# Fitting a Minibinder to a DUF305 Helical Surface

How does a small protein grip a surface where small residues and a few greasy patches lie among charged side chains? That is the problem posed by a helical face of a DUF305 domain-containing protein from Actinomycetota. All structures and outcomes here are computed, and real binding may differ.

Target sequence: MLTMTRNLVVFGALVFAGCSSGSAAEDGESWNKADQEFVQEMIPHHEQAVVMSEMVSNVEVSGETAALATEIIGAQASEIELMKGFLSEWGVEYDLDSDPHAGHMMSGDVSNGMMTDEELAELENSMGSDFEKMWLTMMLAHHKGAIKMAETVITDGKDARVKTLAEAIINEQQKEIELIDSLLANLGS

Starting binder, a 64-residue minibinder: MDAKFDYEKFTDEQKAKYDVYTALLLTMYTIYLNGGLDDKAKKALEDAIADYEAKLEELKKEAQ

The binder presents two helices to this face. Every change is made in the binder, and each design is built from the running best and compared with it.

## Design 1

Q: Does changing leucine 24 to tyrosine give a design that outperforms the running best?

A: No, it is predicted to underperform badly. Leu24, in helix 1, packs against target Ser78, Glu79 and Leu82, whereas tyrosine yields no reliable pose. The longer, rigid ring probably does not fit.

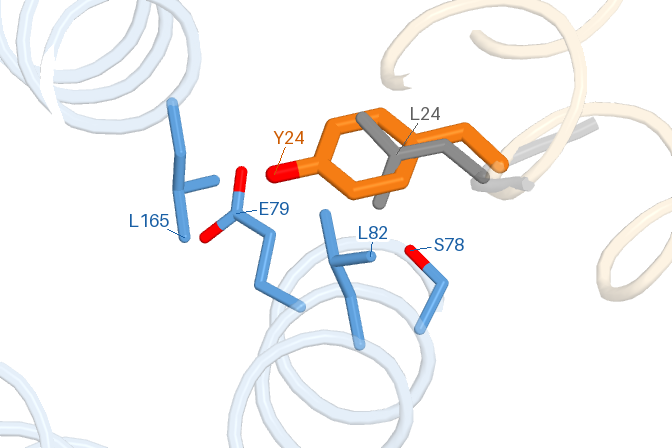
Leucine 24 to tyrosine, overlaid on the earlier pose near target Ser78, Glu79 and Leu82, with the old side chain gray, the new orange and target residues blue. In every panel, a dashed line is a polar contact in that particular model; the text goes by what most predictions agree on, which may be fewer bonds.

## Design 2

Q: Should isoleucine 31 to valine be avoided?

A: Yes, predicted binding drops. Ile31, in helix 1, only grazes target Gly74 and Ala77, and valine only grazes Thr70 and Gly74. The binder shifts, bringing its Lys40 against target Glu64 and its Ala41 against target Ala67. Shortening an already loose side chain seems to leave the space underfilled.

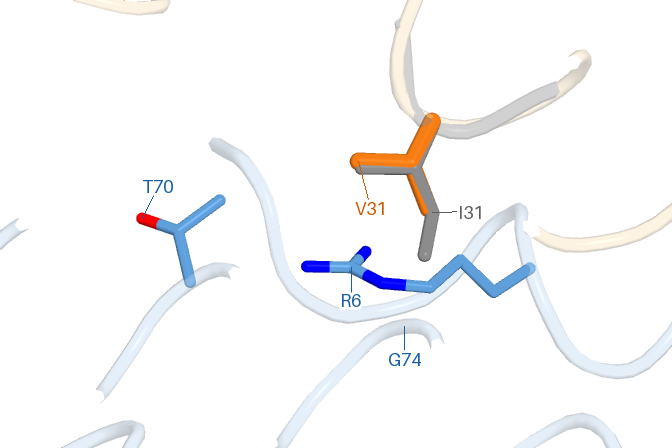
Isoleucine 31 to valine near target Thr70 and Gly74, with the old binder overlaid on the new pose.

## Design 3

Q: If only gains in binding are worth keeping, does methionine 28 to glutamine with isoleucine 31 to phenylalanine qualify?

A: It qualifies; predicted binding rises, making this the running best. In helix 1, Met28 merely brushed target Ser78, while Gln28 rests on Ala75. Phe31 turns a glancing contact into packing on target Thr70, Ile73 and Gly74, plausibly because glycine leaves room for a flat ring. Binder Val20, Tyr21 and Asp51 also gain target Leu165, Thr164 and Lys175, respectively. This design cannot divide the credit between the changes.

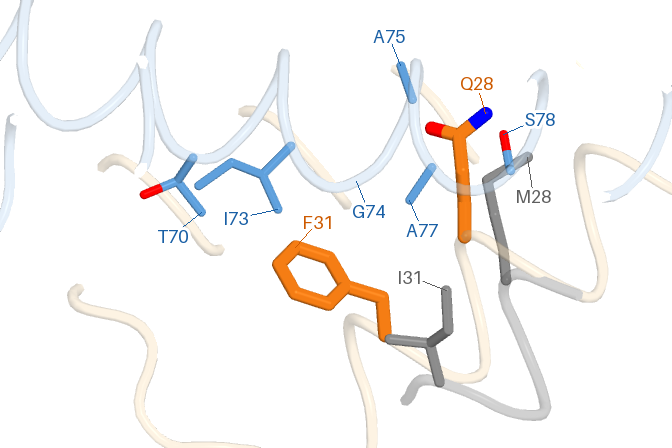
Methionine 28 to glutamine and isoleucine 31 to phenylalanine, near target Thr70, Ile73, Gly74, Ala75 and Ser78.

## Design 4

Q: Is aspartate 12 to phenylalanine with phenylalanine 31 to histidine predicted to strengthen binding?

A: No, predicted binding is much weaker. Both sit in helix 1. Phe12 reaches target Ala160 where aspartate made no lasting contact, but His31 keeps only target Gly74, and binder Gln28 leaves target Ala75. The smaller, more polar ring is the likelier cause, though it is not isolated.

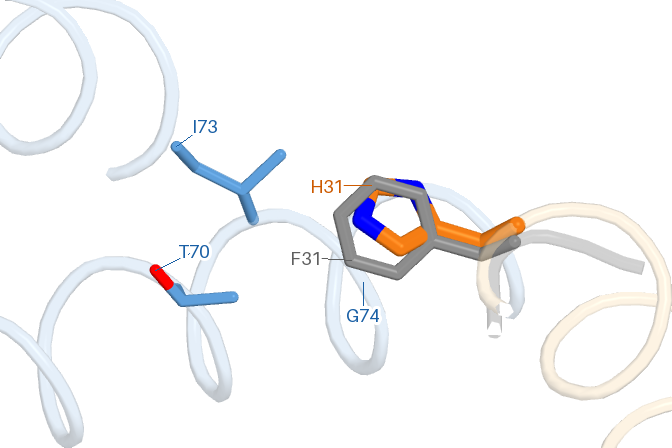
Phenylalanine 31 to histidine beside target Thr70, Ile73 and Gly74.

## Design 5

Q: What would you expect from combining tyrosine 21 to serine, alanine 23 to leucine and phenylalanine 31 to glutamine?

A: Probably much weaker binding, and the model finds no dependable pose. These helix 1 changes remove the rings that covered target Thr164 and the Gly74 patch, and add bulk where Ala23 skimmed target Leu82. Lost aromatic packing is a plausible cause, but any of the three could contribute.

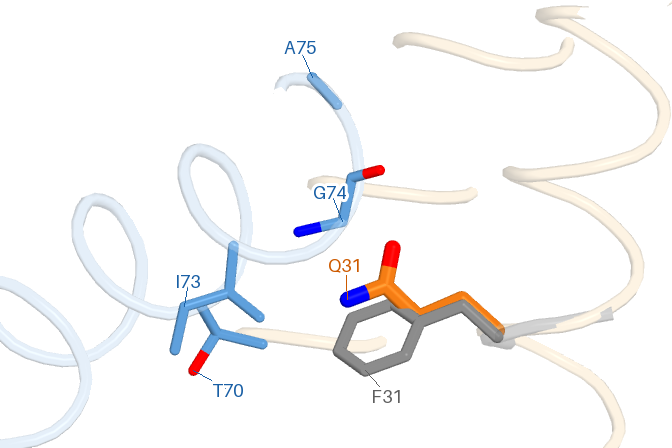
Phenylalanine 31 to glutamine, overlaid on the earlier pose near target Thr70, Ile73 and Gly74.

## Design 6

Q: Does glutamate 8 to aspartate outperform the running best?

A: No, they are predicted to perform alike, so the change is not kept. This loop position preserves its charge and has no steady contact with the target either way.

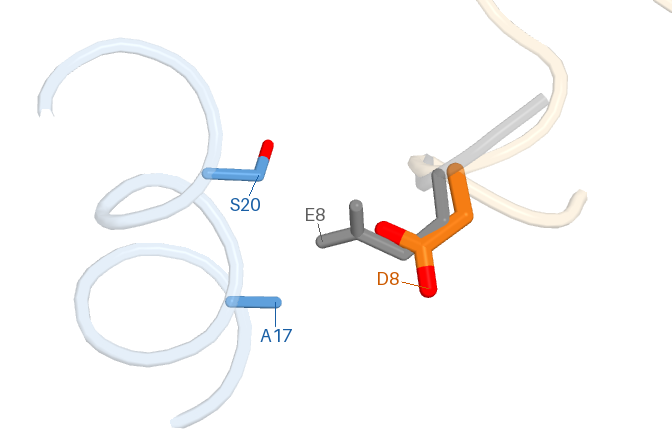
Glutamate 8 to aspartate near target Ala17 and Ser20, with the old binder overlaid on the new pose.

## Design 7

Q: Should tyrosine 21 to isoleucine with aspartate 51 to asparagine be avoided?

A: Yes, modelled binding drops. Ile21, in helix 1, loses tyrosine's hold on target Thr164, and uncharged Asn51, in helix 2, loses the salt bridge to target Lys175. The pose moves, and binder Phe31 trades target Thr70 for Ala77. Either change could be responsible.

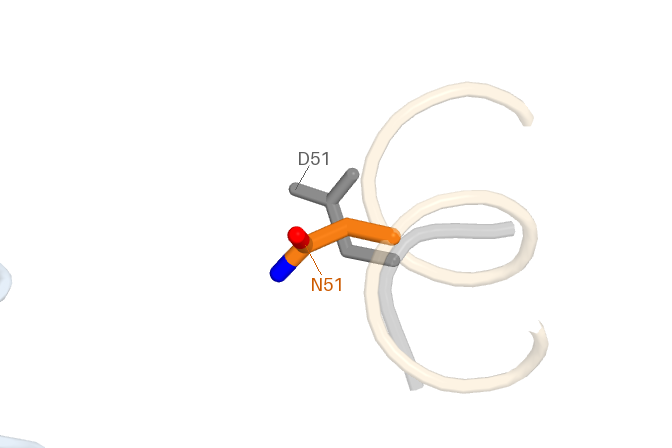
Aspartate 51 to asparagine, with the old binder overlaid on the new pose and no target residue near enough to draw.

## Design 8

Q: With a budget only for improvements, does threonine 27 to serine qualify?

A: It does; computed binding goes up, and this becomes the running best. Thr27, in helix 1, simply packed on target Ser78. Serine still does, and also hydrogen-bonds to target Ser78 and Glu81. The backbone of binder Gln28 bonds to Ser78 too, although the Asp51 salt bridge lapses. Dropping the methyl group may free the hydroxyl to meet its partners.

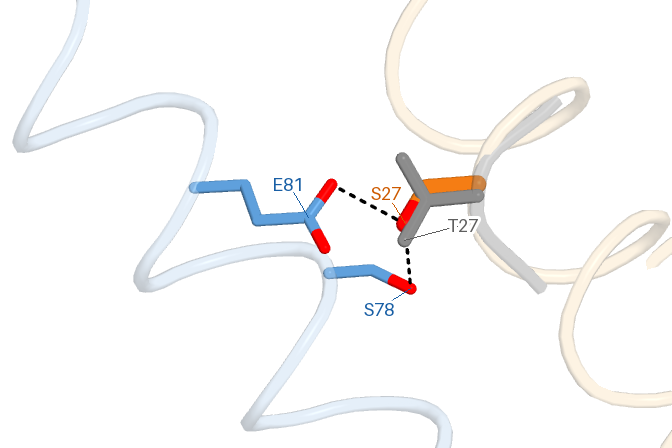
Threonine 27 to serine beside target Ser78 and Glu81.

## Design 9

Q: Is the alanine 16 to arginine design predicted to bind more strongly?

A: No, it appears to bind far more weakly. Like alanine, Arg16 in helix 1 lies against target Ala160 and Arg161, but the pose shifts, breaking the hydrogen bonds to target Ser78 and the packing on Glu71. Added bulk, or like charge beside Arg161, may push the helix aside.

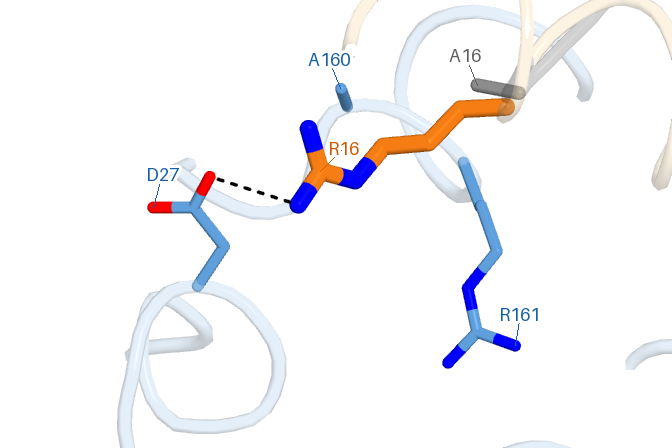
Alanine 16 to arginine near target Ala160 and Arg161, with the old binder overlaid on the new pose.

## Design 10

Q: What would you expect leucine 24 to alanine to do to binding, if anything?

A: Probably weaken it greatly; no credible pose emerges. A lone methyl group presumably cannot fill leucine's place against target Ser78, Glu79 and Leu82. Together with the tyrosine result, this suggests a close size requirement.

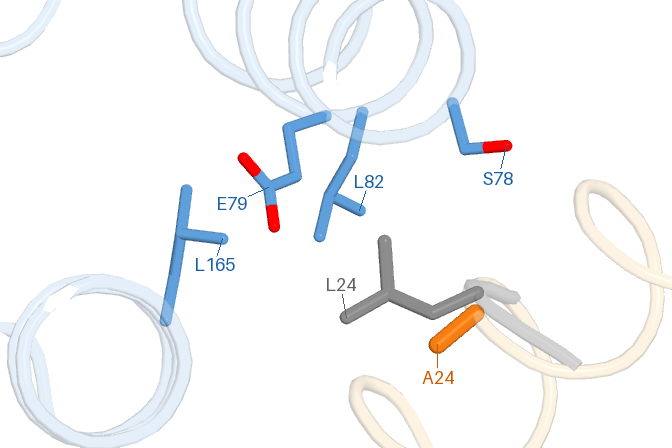
Leucine 24 to alanine, overlaid on the earlier pose near target Ser78, Glu79 and Leu82.

## Design 11

Q: Does combining valine 20 to isoleucine, leucine 24 to arginine and alanine 44 to leucine outperform the running best?

A: No, it is predicted to underperform heavily, without a trustworthy pose. Val20, in helix 1, packed on target Leu82, Arg161 and Thr164, and Ala44, in helix 2, on target Glu71. Both grow, while a long, charged side chain replaces Leu24. Earlier designs make position 24 the main suspect, without clearing the others.

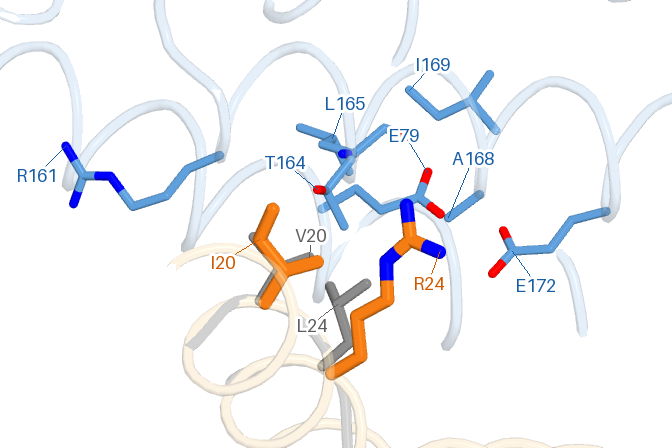
Valine 20 to isoleucine and leucine 24 to arginine, overlaid on the earlier pose near target Glu79, Arg161, Thr164 and Leu165.

## Design 12

Q: Should the combination of alanine 23 to arginine, leucine 37 to asparagine and aspartate 38 to serine be avoided?

A: Not necessarily; it is neutral in the prediction, and is not kept. Arg23 packs on target Leu82, which alanine only skimmed. In the loop, position 37 still just brushes target Thr70 and position 38 stays uninvolved. The pose shifts and binder Ser27 loses its hydrogen bond to target Ser78, perhaps cancelling any gain.

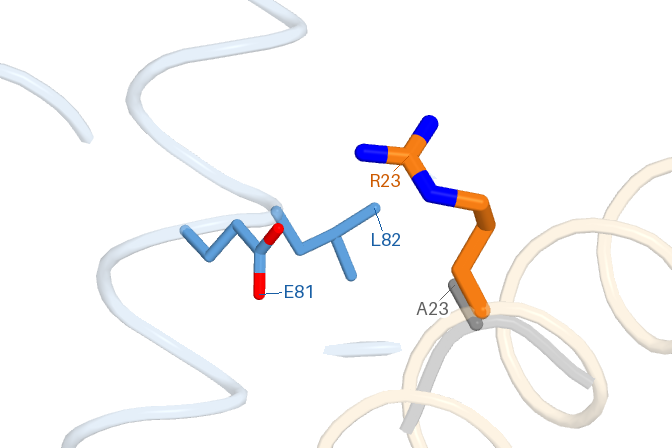
Alanine 23 to arginine near target Glu81 and Leu82, with the old binder overlaid on the new pose.

## Design 13

Q: If only stronger binders make the cut, does combining valine 20 to phenylalanine, serine 27 to threonine and aspartate 38 to phenylalanine qualify?

A: It does not; expected binding falls sharply and the pose becomes unreliable. Thr27 allowed docking earlier, and loop residue Asp38 made no steady contact. Suspicion therefore falls on Phe20, which may be too large for valine's niche between target Leu82, Arg161 and Thr164.

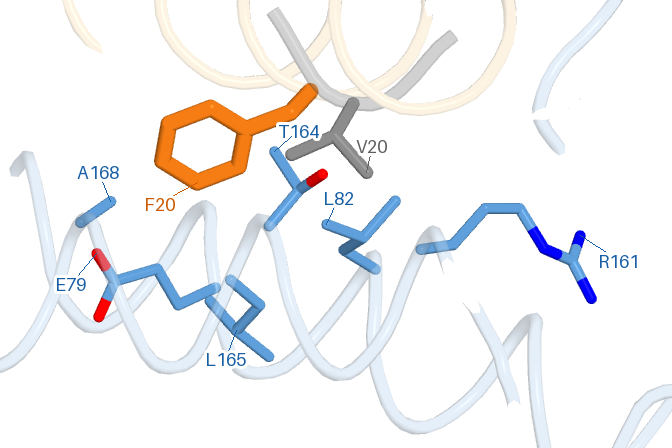
Valine 20 to phenylalanine among target Leu82, Arg161, Thr164 and Leu165.

## Design 14

Q: Is a design combining glutamate 8 to aspartate, leucine 37 to phenylalanine and lysine 40 to leucine predicted to bind more strongly?

A: Yes, it appears to, and it becomes the running best. Loop residue Phe37 packs on target Thr70, which leucine hardly reached. In helix 2, Leu40 gives up lysine's salt bridge to target Glu64 and rests on Gly63. Binder Leu45 joins in on Thr70, while Ala44 loosens from target Glu71. Asp8 remains uninvolved and was neutral alone, so the gain probably comes from the new nonpolar packing.

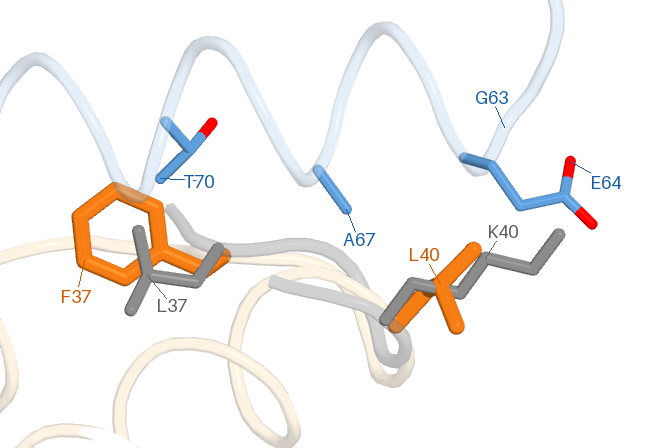
Leucine 37 to phenylalanine and lysine 40 to leucine near target Gly63, Glu64, Ala67 and Thr70.

## Design 15

Q: What should phenylalanine 31 to asparagine with alanine 44 to glycine do to binding?

A: Probably weaken it severely. Small, polar Asn31 only grazes target Gly74, and binder Leu40 and Leu45 lose their packing on the target. Position 44 makes little contact either way, though glycine could destabilize helix 2, so the blame may be shared.

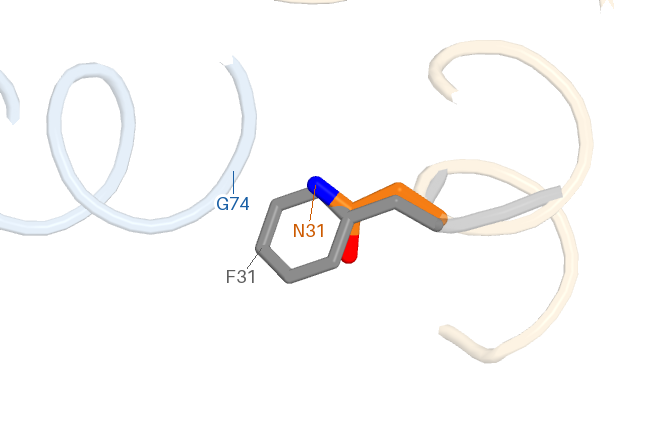
Phenylalanine 31 to asparagine near target Gly74, with the old binder overlaid on the new pose.

## Design 16

Q: Does aspartate 19 to glutamate outperform the running best?

A: No, their predicted binding is similar, and the change is not kept. The longer side chain, in helix 1, forms a salt bridge to target Arg161 that aspartate lacked. Such a pair may do little more than replace interactions with water.

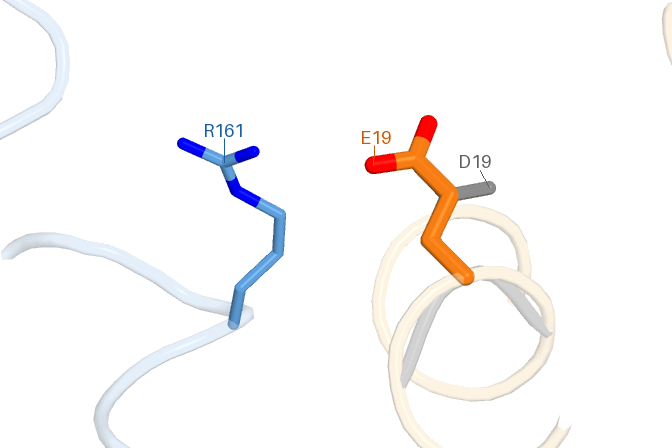
Aspartate 19 to glutamate near target Arg161, with the old binder overlaid on the new pose.

## Design 17

Q: Should phenylalanine 31 to isoleucine be avoided?

A: Yes, predicted binding drops steeply. Isoleucine keeps target Gly74 but loses Thr70 and Ile73. This lone reversal isolates the value of Phe31 and suggests that greasiness is not enough without the ring's breadth.

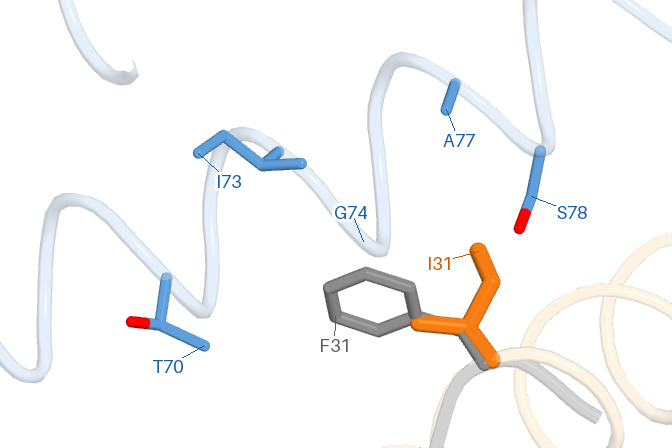
Phenylalanine 31 to isoleucine near target Thr70, Ile73 and Gly74.

## What this target wants

The overall best is Design 14, predicted to bind far better than the start. It carries the new residues Asp8, Ser27, Gln28, Phe31, Phe37 and Leu40.

Final sequence: MDAKFDYDKFTDEQKAKYDVYTALLLSQYTFYLNGGFDDLAKKALEDAIADYEAKLEELKKEAQ

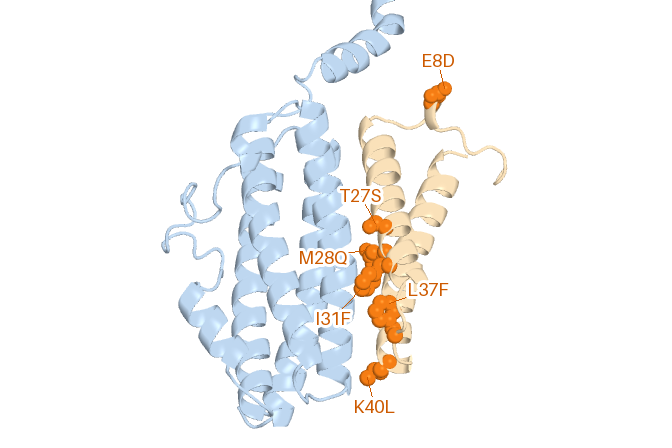
The final complex, with the target pale blue, the binder pale orange and side chains that differ from the start as orange spheres.

The predictions favor closely fitted nonpolar side chains along helix 1: small Ala16 against target Ala160 and Arg161, compact Val20 and mid-sized Leu24 around target Leu82, and aromatic Phe31 across target Thr70, Ile73 and Gly74. They prefer serine to threonine beside target Ser78, although Ser27 only packs there in the final model. Phe37 on target Thr70 and Leu40 on target Gly63 are favored as a pair.

Binder Tyr21, Gln28, Asp51 and Tyr52 support the interface through target Thr164, Ala75, Lys175 and Glu172, respectively, though none is tested alone. The predictions weigh against arginine at 16, resizing Leu24, replacing Phe31 with anything smaller or more polar, and probably enlarging Val20. Overall, they reward a snug fit more than an added salt bridge.